# Antibody substitutions at an acidic surface of a STAS domain

An antibody against this site on the Aliamphritea STAS domain-containing protein must accommodate carboxylates, aromatic rings and exposed loop backbone side by side. Covering the rings can be favorable, but polar groups that lose their water need new partners.

Target sequence: MAPFSCKPEAPDTLLLSGDLIFATAEHARQVTEARLAERTGRVVMDFSEISRVDSSALAFWLSCQRLAERNSLSLEAYNFPDEMVQMAELVGLSSSRIWK

Starting Fv: VH: EVQLQQSGPELVKPGASVKISCKASGYIFTFYNMNWMKQSPEKSLEWIGEIVPILESTTDNQKFKAKATLTVDKSSSTAYMQLKSLTSEDSAVYYCARWSFHYWGQGTSVTVSS VL: DIVLTQSPASLAVSLGQRATISCRASESFNEERTGKKQWYQQKPGQPPKVLIYAISNLQSGVPARFSGSGSGTDFSLNIHPVEEDDIAMYFCQQRLSRISTFGGGTKLEIK

Structure prediction before any mutation:
Amino acid sequence: MAPFSCKPEAPDTLLLSGDLIFATAEHARQVTEARLAERTGRVVMDFSEISRVDSSALAFWLSCQRLAERNSLSLEAYNFPDEMVQMAELVGLSSSRIWK
Amino acid sequence: EVQLQQSGPELVKPGASVKISCKASGYIFTFYNMNWMKQSPEKSLEWIGEIVPILESTTDNQKFKAKATLTVDKSSSTAYMQLKSLTSEDSAVYYCARWSFHYWGQGTSVTVSS
Amino acid sequence: DIVLTQSPASLAVSLGQRATISCRASESFNEERTGKKQWYQQKPGQPPKVLIYAISNLQSGVPARFSGSGSGTDFSLNIHPVEEDDIAMYFCQQRLSRISTFGGGTKLEIK
């Protein structure tokens, strides 16, 4: 199991790394929401260092979006694991605003 | 579905420049980094660098920093690599690949001959 | 600089036997957190194709006779049983701190 971390990489970018699975999801949510709460304007989350995902990754992303809406952040992300995109499609979350 | 279509073969003289394109389709272009690789005639693969379309920022292999410039055009979903000051050592097949390397372009052959 | 040492450079294996290809990274910060490790197959005139991602996960559509293992700086690709369709070049790869590095390649042949 790879520990989750969320670290600043550039002014607008948060780099996610480690596993984003049931066992790590609560920690991942707490750490990431703390990072988002410090910010205003635009935030871009980079998933490129995420190793493993399960359905907890979708819940994680939705929680981040909910916080961003509350705080009026422009939240975007890139390098979603293919498995995460596939799970979103299976539950009817197509290429919509949810992935912006 | 996901496709990366690269520009055609280039036959050029030493000292020239070439710009290779990689047109992406079947996904949202800004969702994934684009990577570029060189494959020499000896078959070794070398990573040249990556560009983050949403930020238009790059991470370059130091070896290629003076040789290659990576850009994107988000409106046409196209990534570009410009190679300058070409020599015979630059003769290779060049690939674009989307993170995390599950999708590759077909390759662009660059031949530098005098 | 990160160096990815792949061995052997050439491997000849009888049909039905086992082929093992090894890859060693000069640097890996944490076994699972700091990088991605993948294996590729490349046939002549084609781009590389992912076989194994994240050390040991089999890519969809890849035969179960391919497997990956390893931890830390050392990881390997195993092919058992070797079939004629497996004649190809094989590459390992690691991404660490946004830098991608490929191994030197292994040519697999049937003897």
């Amino acid at each position: 199991m790879a520990p989750f971390s969320c670290k600043p990489e550039a002014p607008d970018t948060l780099l996610l790394s480690g596993d984003l699975i049931f066992a790590t999801a609560e920690h991942a949510r707490q750490v990431t929401e703390a990072r988002l709460a410090e910010r205003t304007g635009r935030v871009v989350m980079d998933f490129s260092e995420i190793s493993r995902v399960d359905s907890s990754a979708l819940a994680f992303w939705l929680s981040c979006q909910r916080l961003a809406e509350r705080n009026s952040l422009s939240l975007e992300a890139y390098n979603f694991p293919d498995e995460m995109v596939q799970m979103a499609e299976l539950v009817g979350l197509s290429s919509s605003r949810i992935w912006k | 579905e996901v496709q990366l279509q690269q520009s055609g073969p280039e036959l050029v003289k030493p000292g020239a420049s070439v710009k290779i394109s990689c047109k992406a389709s079947g996904y949202i272009f800004t969702f994934y980094n684009m990577n570029w690789m060189k494959q020499s005639p000896e078959k070794s693969l070398e990573w040249i660098g990556e560009i983050v379309p949403i930020l238009e920022s790059t991470t370059d292999n130091q070896k290629f920093k003076a040789k290659a410039t990576l850009t994107v055009d988000k409106s046409s979903s196209t990534a570009y690599m410009q190679l300058k000051s070409l020599t015979s050592e630059d003769s290779a097949v060049y690939y674009c690949a989307r993170w995390s390397f599950h999708y590759w372009g077909q390759g662009t052959s660059v031949t530098v001959s005098s | 600089d990160i160096v990815l040492t792949q061995s052997p450079a050439s491997l000849a294996v009888s049909l039905g036997q086992r082929a093992t290809i090894s890859c060693r990274a000069s640097e890996s910060f944490n076994e699972e957190r700091t990088g991605k490790k993948q294996w590729y197959q490349q046939k002549p005139g084609q781009p590389p194709k992912v076989l194994i991602y994240a050390i040991s996960n089999l890519q969809s559509g890849v035969p179960a006779r391919f497997s990956g293992s390893g931890s830390g700086t050392d990881f390997s690709l195993n092919i058992h049983p070797v079939e004629e369709d497996d004649i190809a070049m094989y590459f390992c790869q690691q991404r660490l701190s946004r830098i991608s590095t490929f191994g030197g390649g292994t040519k697999l042949e049937i003897k």

All structures and binding outcomes here are computational predictions, with no measurement behind them. Numbering is sequential along each chain. Antibody residues carry VH or VL, and unprefixed residues belong to the target. Each mutant is built on and compared with the reference, the best design so far.

## The CDR1 loops and their neighbors

VH F31E leaves predicted binding about the same. Glutamate gives up the ring's packing against target W99 but keeps the main-chain hydrogen bond with N79, which needs no particular side chain. The starting design remains the reference.

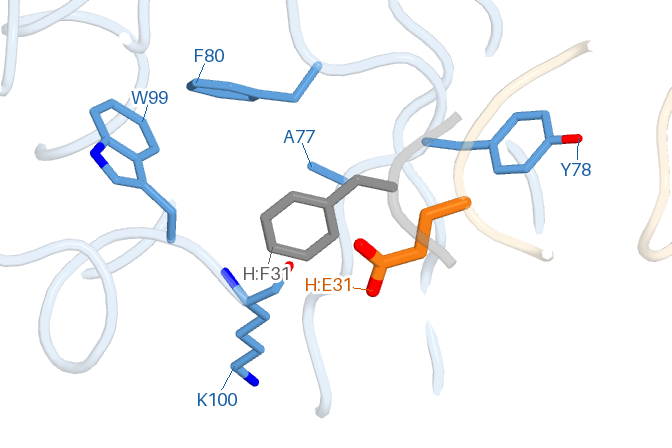
VH F31E near target Y78, F80 and W99, with the old side chain gray, the new one orange and target residues blue. Throughout, dashed lines are the polar contacts of just the one model drawn; some don't hold up in repeat predictions, and the text doesn't count them.

VH Y32L is predicted to weaken binding greatly. Tyrosine lies against N79 and F80 and hydrogen-bonds to the F80 backbone. Leucine has neither ring nor hydroxyl, which may explain why the mutant cannot be placed reliably on the target.

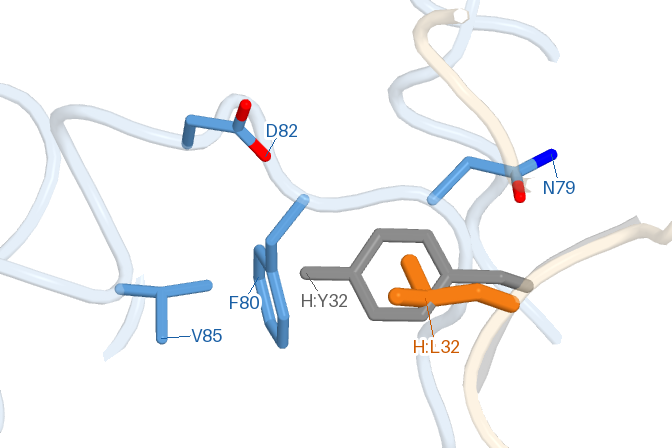
VH Y32L beside target N79, F80 and D82.

Together, VH I54L, VL E32S and VL K36R make little difference to predicted binding. VL R36 gains a salt bridge with E83 and a hydrogen bond to the S51 backbone. However, VH L54 only grazes Y78, VL S32 loses a faint contact with A2, and VH F31 leaves target W99. Gains and losses may cancel, and nothing is retained.

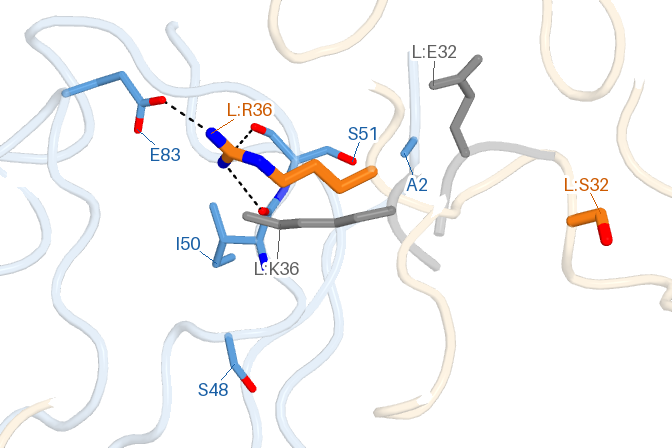
VL K36R and VL E32S with target A2, S51 and E83.

Combining VH F31W, VH Y32F and VH R98L is predicted to weaken binding sharply. No dependable complex emerges. The hydroxyl of VH Y32 and the salt bridge from VH R98 to D82 are removed while VH position 31 grows bulkier, and any of these could contribute.

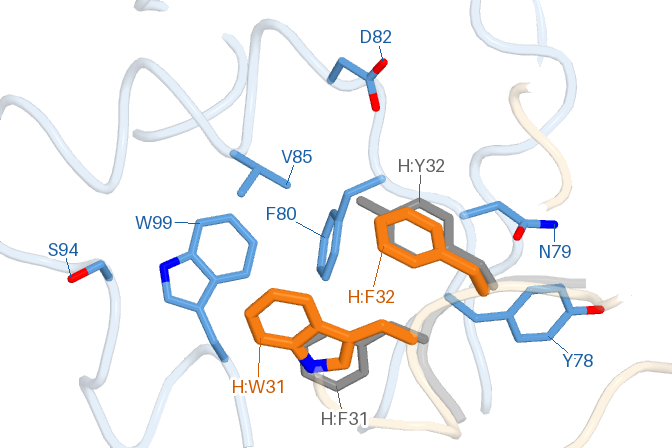
VH F31W and VH Y32F near target N79, F80 and W99.

## VH loops around the N79–D82 segment

VH H102R is predicted to strengthen binding. Histidine scarcely reaches D82, whereas the longer, positively charged arginine forms a salt bridge with it, joining VH R98 at this carboxylate. Elsewhere, VH F31 gains packing against F80, and VL K36 a hydrogen bond to the S48 backbone. This mutant becomes the reference.

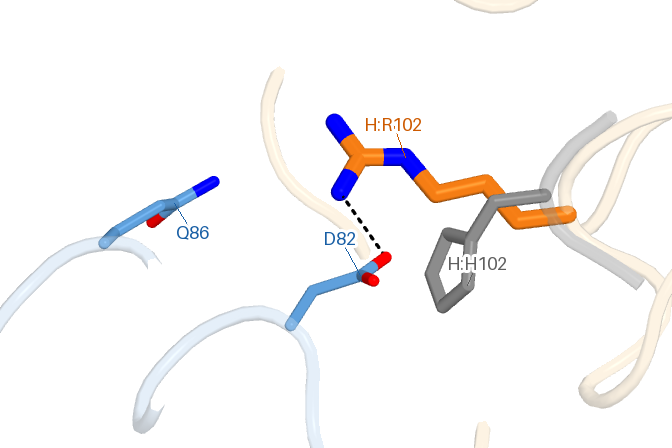
VH H102R beside target D82 and Q86.

A mutant carrying VH Y32R, VH L55V and VL R95K is predicted to bind far more weakly. Its placement is uncertain, so the new contacts are unknown. VH L55 and VL R95 only brush the target in the reference, making loss of the tyrosine's hold on N79 and F80 the likeliest cause.

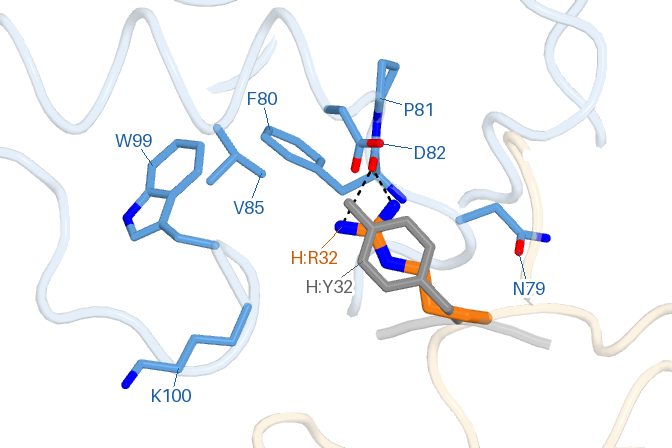
VH Y32R near target N79, F80 and D82.

VH Y32Q with VH I54L and VH R98W is also predicted to weaken binding severely. Again there is no trustworthy complex. The substitutions remove the tyrosine at F80, reshape a side chain lying against E76 and Y78, and take a countercharge from D82. Their effects cannot be separated.

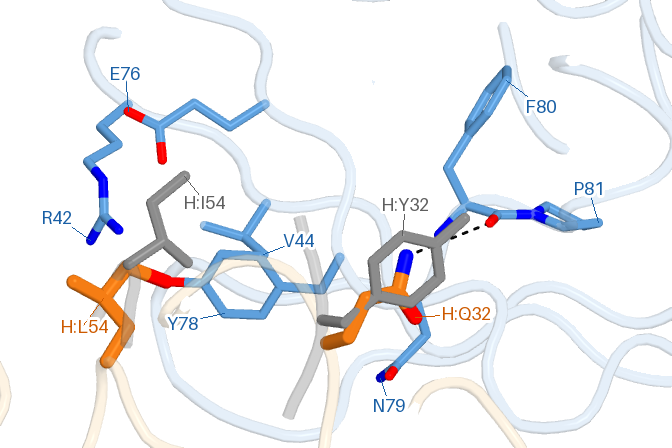
VH Y32Q and VH I54L with target E76, Y78, N79 and F80.

## The strand surface

VL R98S has no appreciable effect on predicted binding. Arginine forms salt bridges with E9 and D46, while serine makes no lasting contact. These bridges may barely repay the cost of removing water from their charges. The reference keeps its arginine.

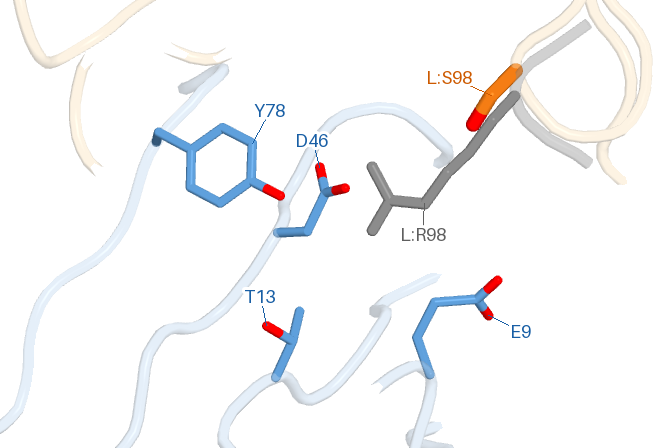
VL R98S near target E9 and D46.

With VH I54R, VH R98K and VL R98N, predicted binding is essentially unchanged. VH K98 preserves the bridge to D82, but VH R54 brings positive charge close to R42, and VL N98 lacks the bridges to E9 and D46. The antibody shifts, perhaps compensating through new hydrogen bonding from VH N33 to Y78 and packing of VL Y53 against E83. The reference stands.

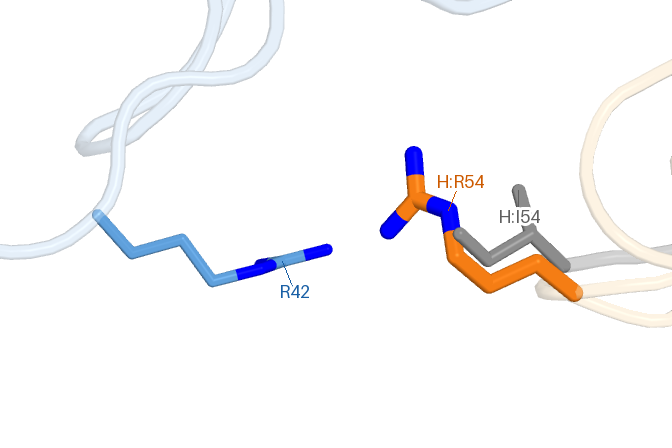
VH I54R beside target R42, with the old antibody laid onto the new pose.

The combination of VH N33L, VH V52L and VH I54F is predicted to weaken binding substantially. VH L33 keeps the backbone hydrogen bond to N79, and VH L52 and VH F54 still meet Y78. Yet the antibody moves, VH position 54 loses R42 and E76, and VH F31 leaves F80. The added hydrophobic bulk may fit poorly here.

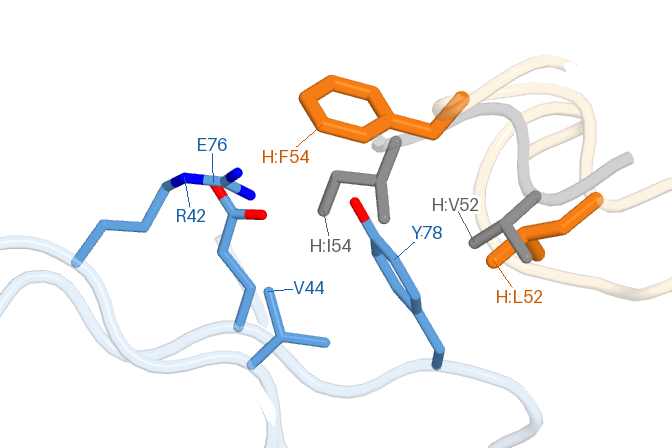
VH I54F and VH V52L with target R42, E76 and Y78.

VH F31L, VH I54L and VL E31D are jointly predicted to strengthen binding. VH L31 keeps its contacts with target N79 and W99 but loses F80, VH L54 retains only the packing against E76, and VL position 31 stays out of steady contact. VH I28 newly rests against S96, which may help, though the contacts do not clearly explain the gain. All three substitutions enter the reference.

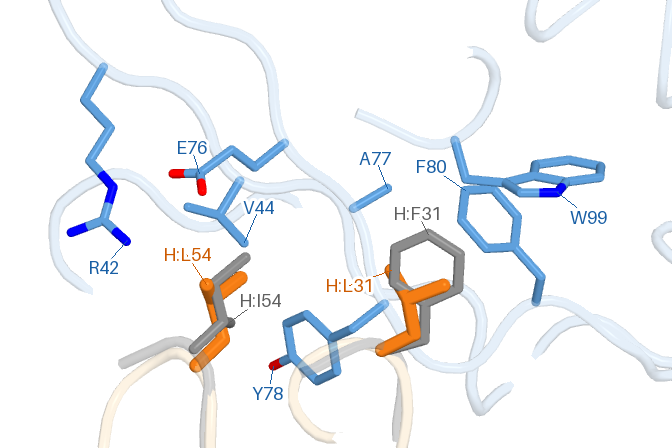
VH F31L and VH I54L near target E76, Y78, F80 and W99.

## The target's N-terminus

VL E32D is predicted to leave binding much as it is. Glutamate lies against A2 and P3, while the shorter aspartate only skims M1 and A2. Neighboring VL R33 picks up packing against A2. The substitution is not adopted here.

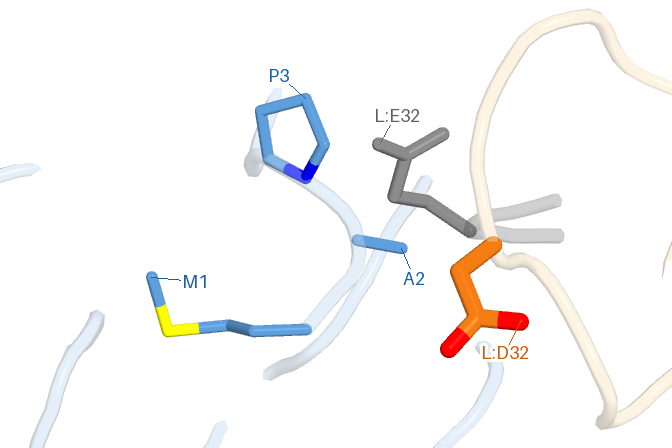
VL E32D beside target M1, A2 and P3.

VL E32Q is likewise neutral for predicted binding. Glutamine keeps the length but drops the charge, and makes only glancing contact with M1 and P3. Neither the charge nor the packing at this edge appears important, and the reference is unchanged.

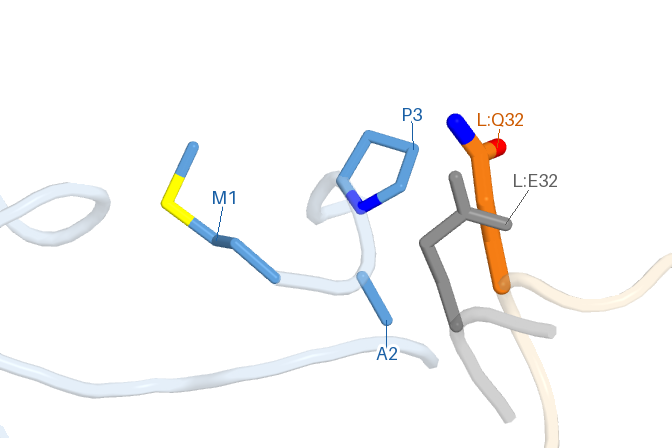
VL E32Q beside target M1, A2 and P3.

## The Y78–F80 segment and the surrounding rim

VH N33F is predicted to weaken binding markedly. The backbone hydrogen bond to N79 survives, but the side-chain one is lost, and the ring settles against S48 and N79 instead of Y78. VH I28 also trades S96 for target W99, and VH L54 trades E76 for Y78. A small polar residue seems to suit this spot better than a large nonpolar one.

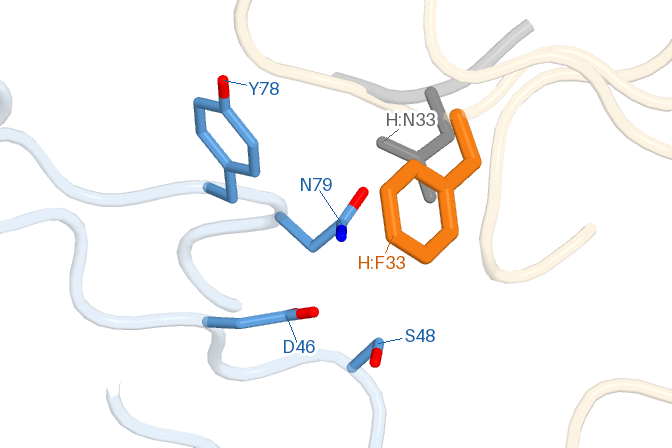
VH N33F among target S48, Y78 and N79.

Introducing VL E32L, VL R33N and VL R98F is predicted to weaken binding greatly. Contacts with A2, P3 and S17 fade, and VL F98 lies against E49 in place of the bridges to E9 and D46. The antibody shifts, and VH N33 loses its side-chain bond to N79. Since VL R98S is tolerated in an earlier reference, the missing bridges alone are an unlikely explanation.

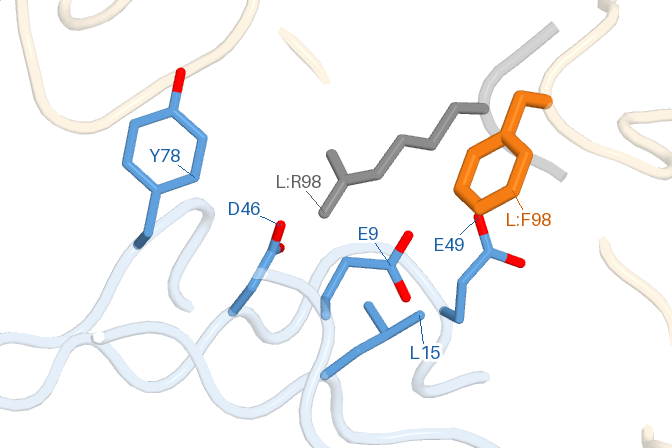
VL R98F near target E9, D46 and E49.

For VH Y32R with VH V52A and VL R95L, the prediction is much weaker binding. VH R32 hydrogen-bonds to the backbone of F80 and K100 but no longer covers N79, VH A52 hardly reaches Y78, and VL L95 makes no stable contact. The complex rearranges, losing contacts with target S96 and W99. Arginine appears to be an incomplete stand-in for tyrosine, although its effect is not isolated.

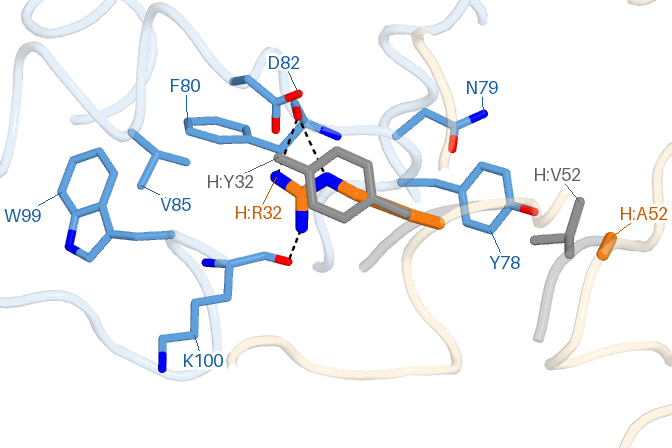
VH Y32R and VH V52A with target Y78, N79, F80 and K100.

VH P53V, VL E32D and VL I99R together are predicted to strengthen binding. Neither VH position 53 nor VL position 99 touches the target steadily before or after, VL D32 merely grazes A2, and VH N33 loses its side-chain bond to N79. The contacts do not explain the gain, though an indirect effect on loop shape or charge is possible. All three substitutions are retained.

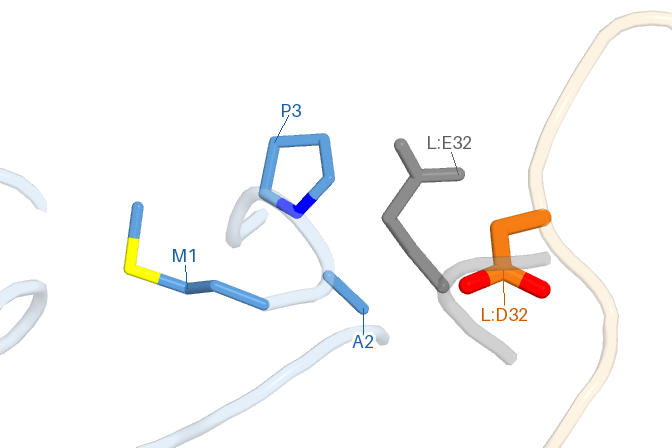
VL E32D with target M1, A2 and P3.

## The resulting interface

This last reference is the best design overall: VH: EVQLQQSGPELVKPGASVKISCKASGYIFTLYNMNWMKQSPEKSLEWIGEIVVLLESTTDNQKFKAKATLTVDKSSSTAYMQLKSLTSEDSAVYYCARWSFRYWGQGTSVTVSS VL: DIVLTQSPASLAVSLGQRATISCRASESFNDDRTGKKQWYQQKPGQPPKVLIYAISNLQSGVPARFSGSGSGTDFSLNIHPVEEDDIAMYFCQQRLSRRSTFGGGTKLEIK

It carries VH F31L, VH P53V, VH I54L, VH H102R, VL E31D, VL E32D and VL I99R. Its interface is modelled with confidence, and it is predicted to bind far more strongly than the starting Fv.

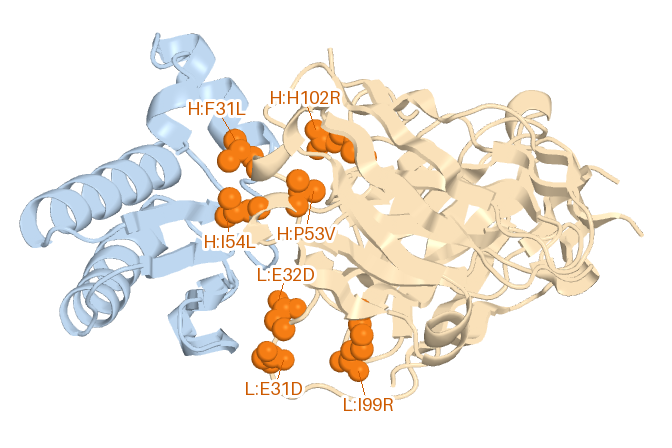
The final complex, with the target pale blue, the antibody pale orange and side chains that differ from the start as orange spheres.

The predictions favor an interface centered on Y78, N79 and F80. VH position 32 is best left as tyrosine, which supplies both packing and a hydrogen bond. Every mutant replacing it fares much worse, though only leucine is tested alone. VH position 33 favors asparagine over leucine or phenylalanine, perhaps as much for fit as for its side-chain hydrogen bond, which the best design lacks. VH position 31 bonds to N79 through its backbone and accepts varied side chains.

Positive charge is favored opposite D82 and E83. Arginine at VH position 102 is the only individually demonstrated predicted gain, and arginine or lysine appears suitable at VH position 98. Over E76 and Y78, the best design uses medium-sized aliphatic residues, VH V52 and VH L54. VL position 32 and the salt bridges of VL R98 seem less important.

The predictions therefore argue against replacing VH Y32 or adding hydrophobic bulk at VH position 33. More tentatively, because these substitutions occur only in combinations, they also disfavor resizing VH V52, removing the charge at VH position 98 and placing phenylalanine at VL position 98.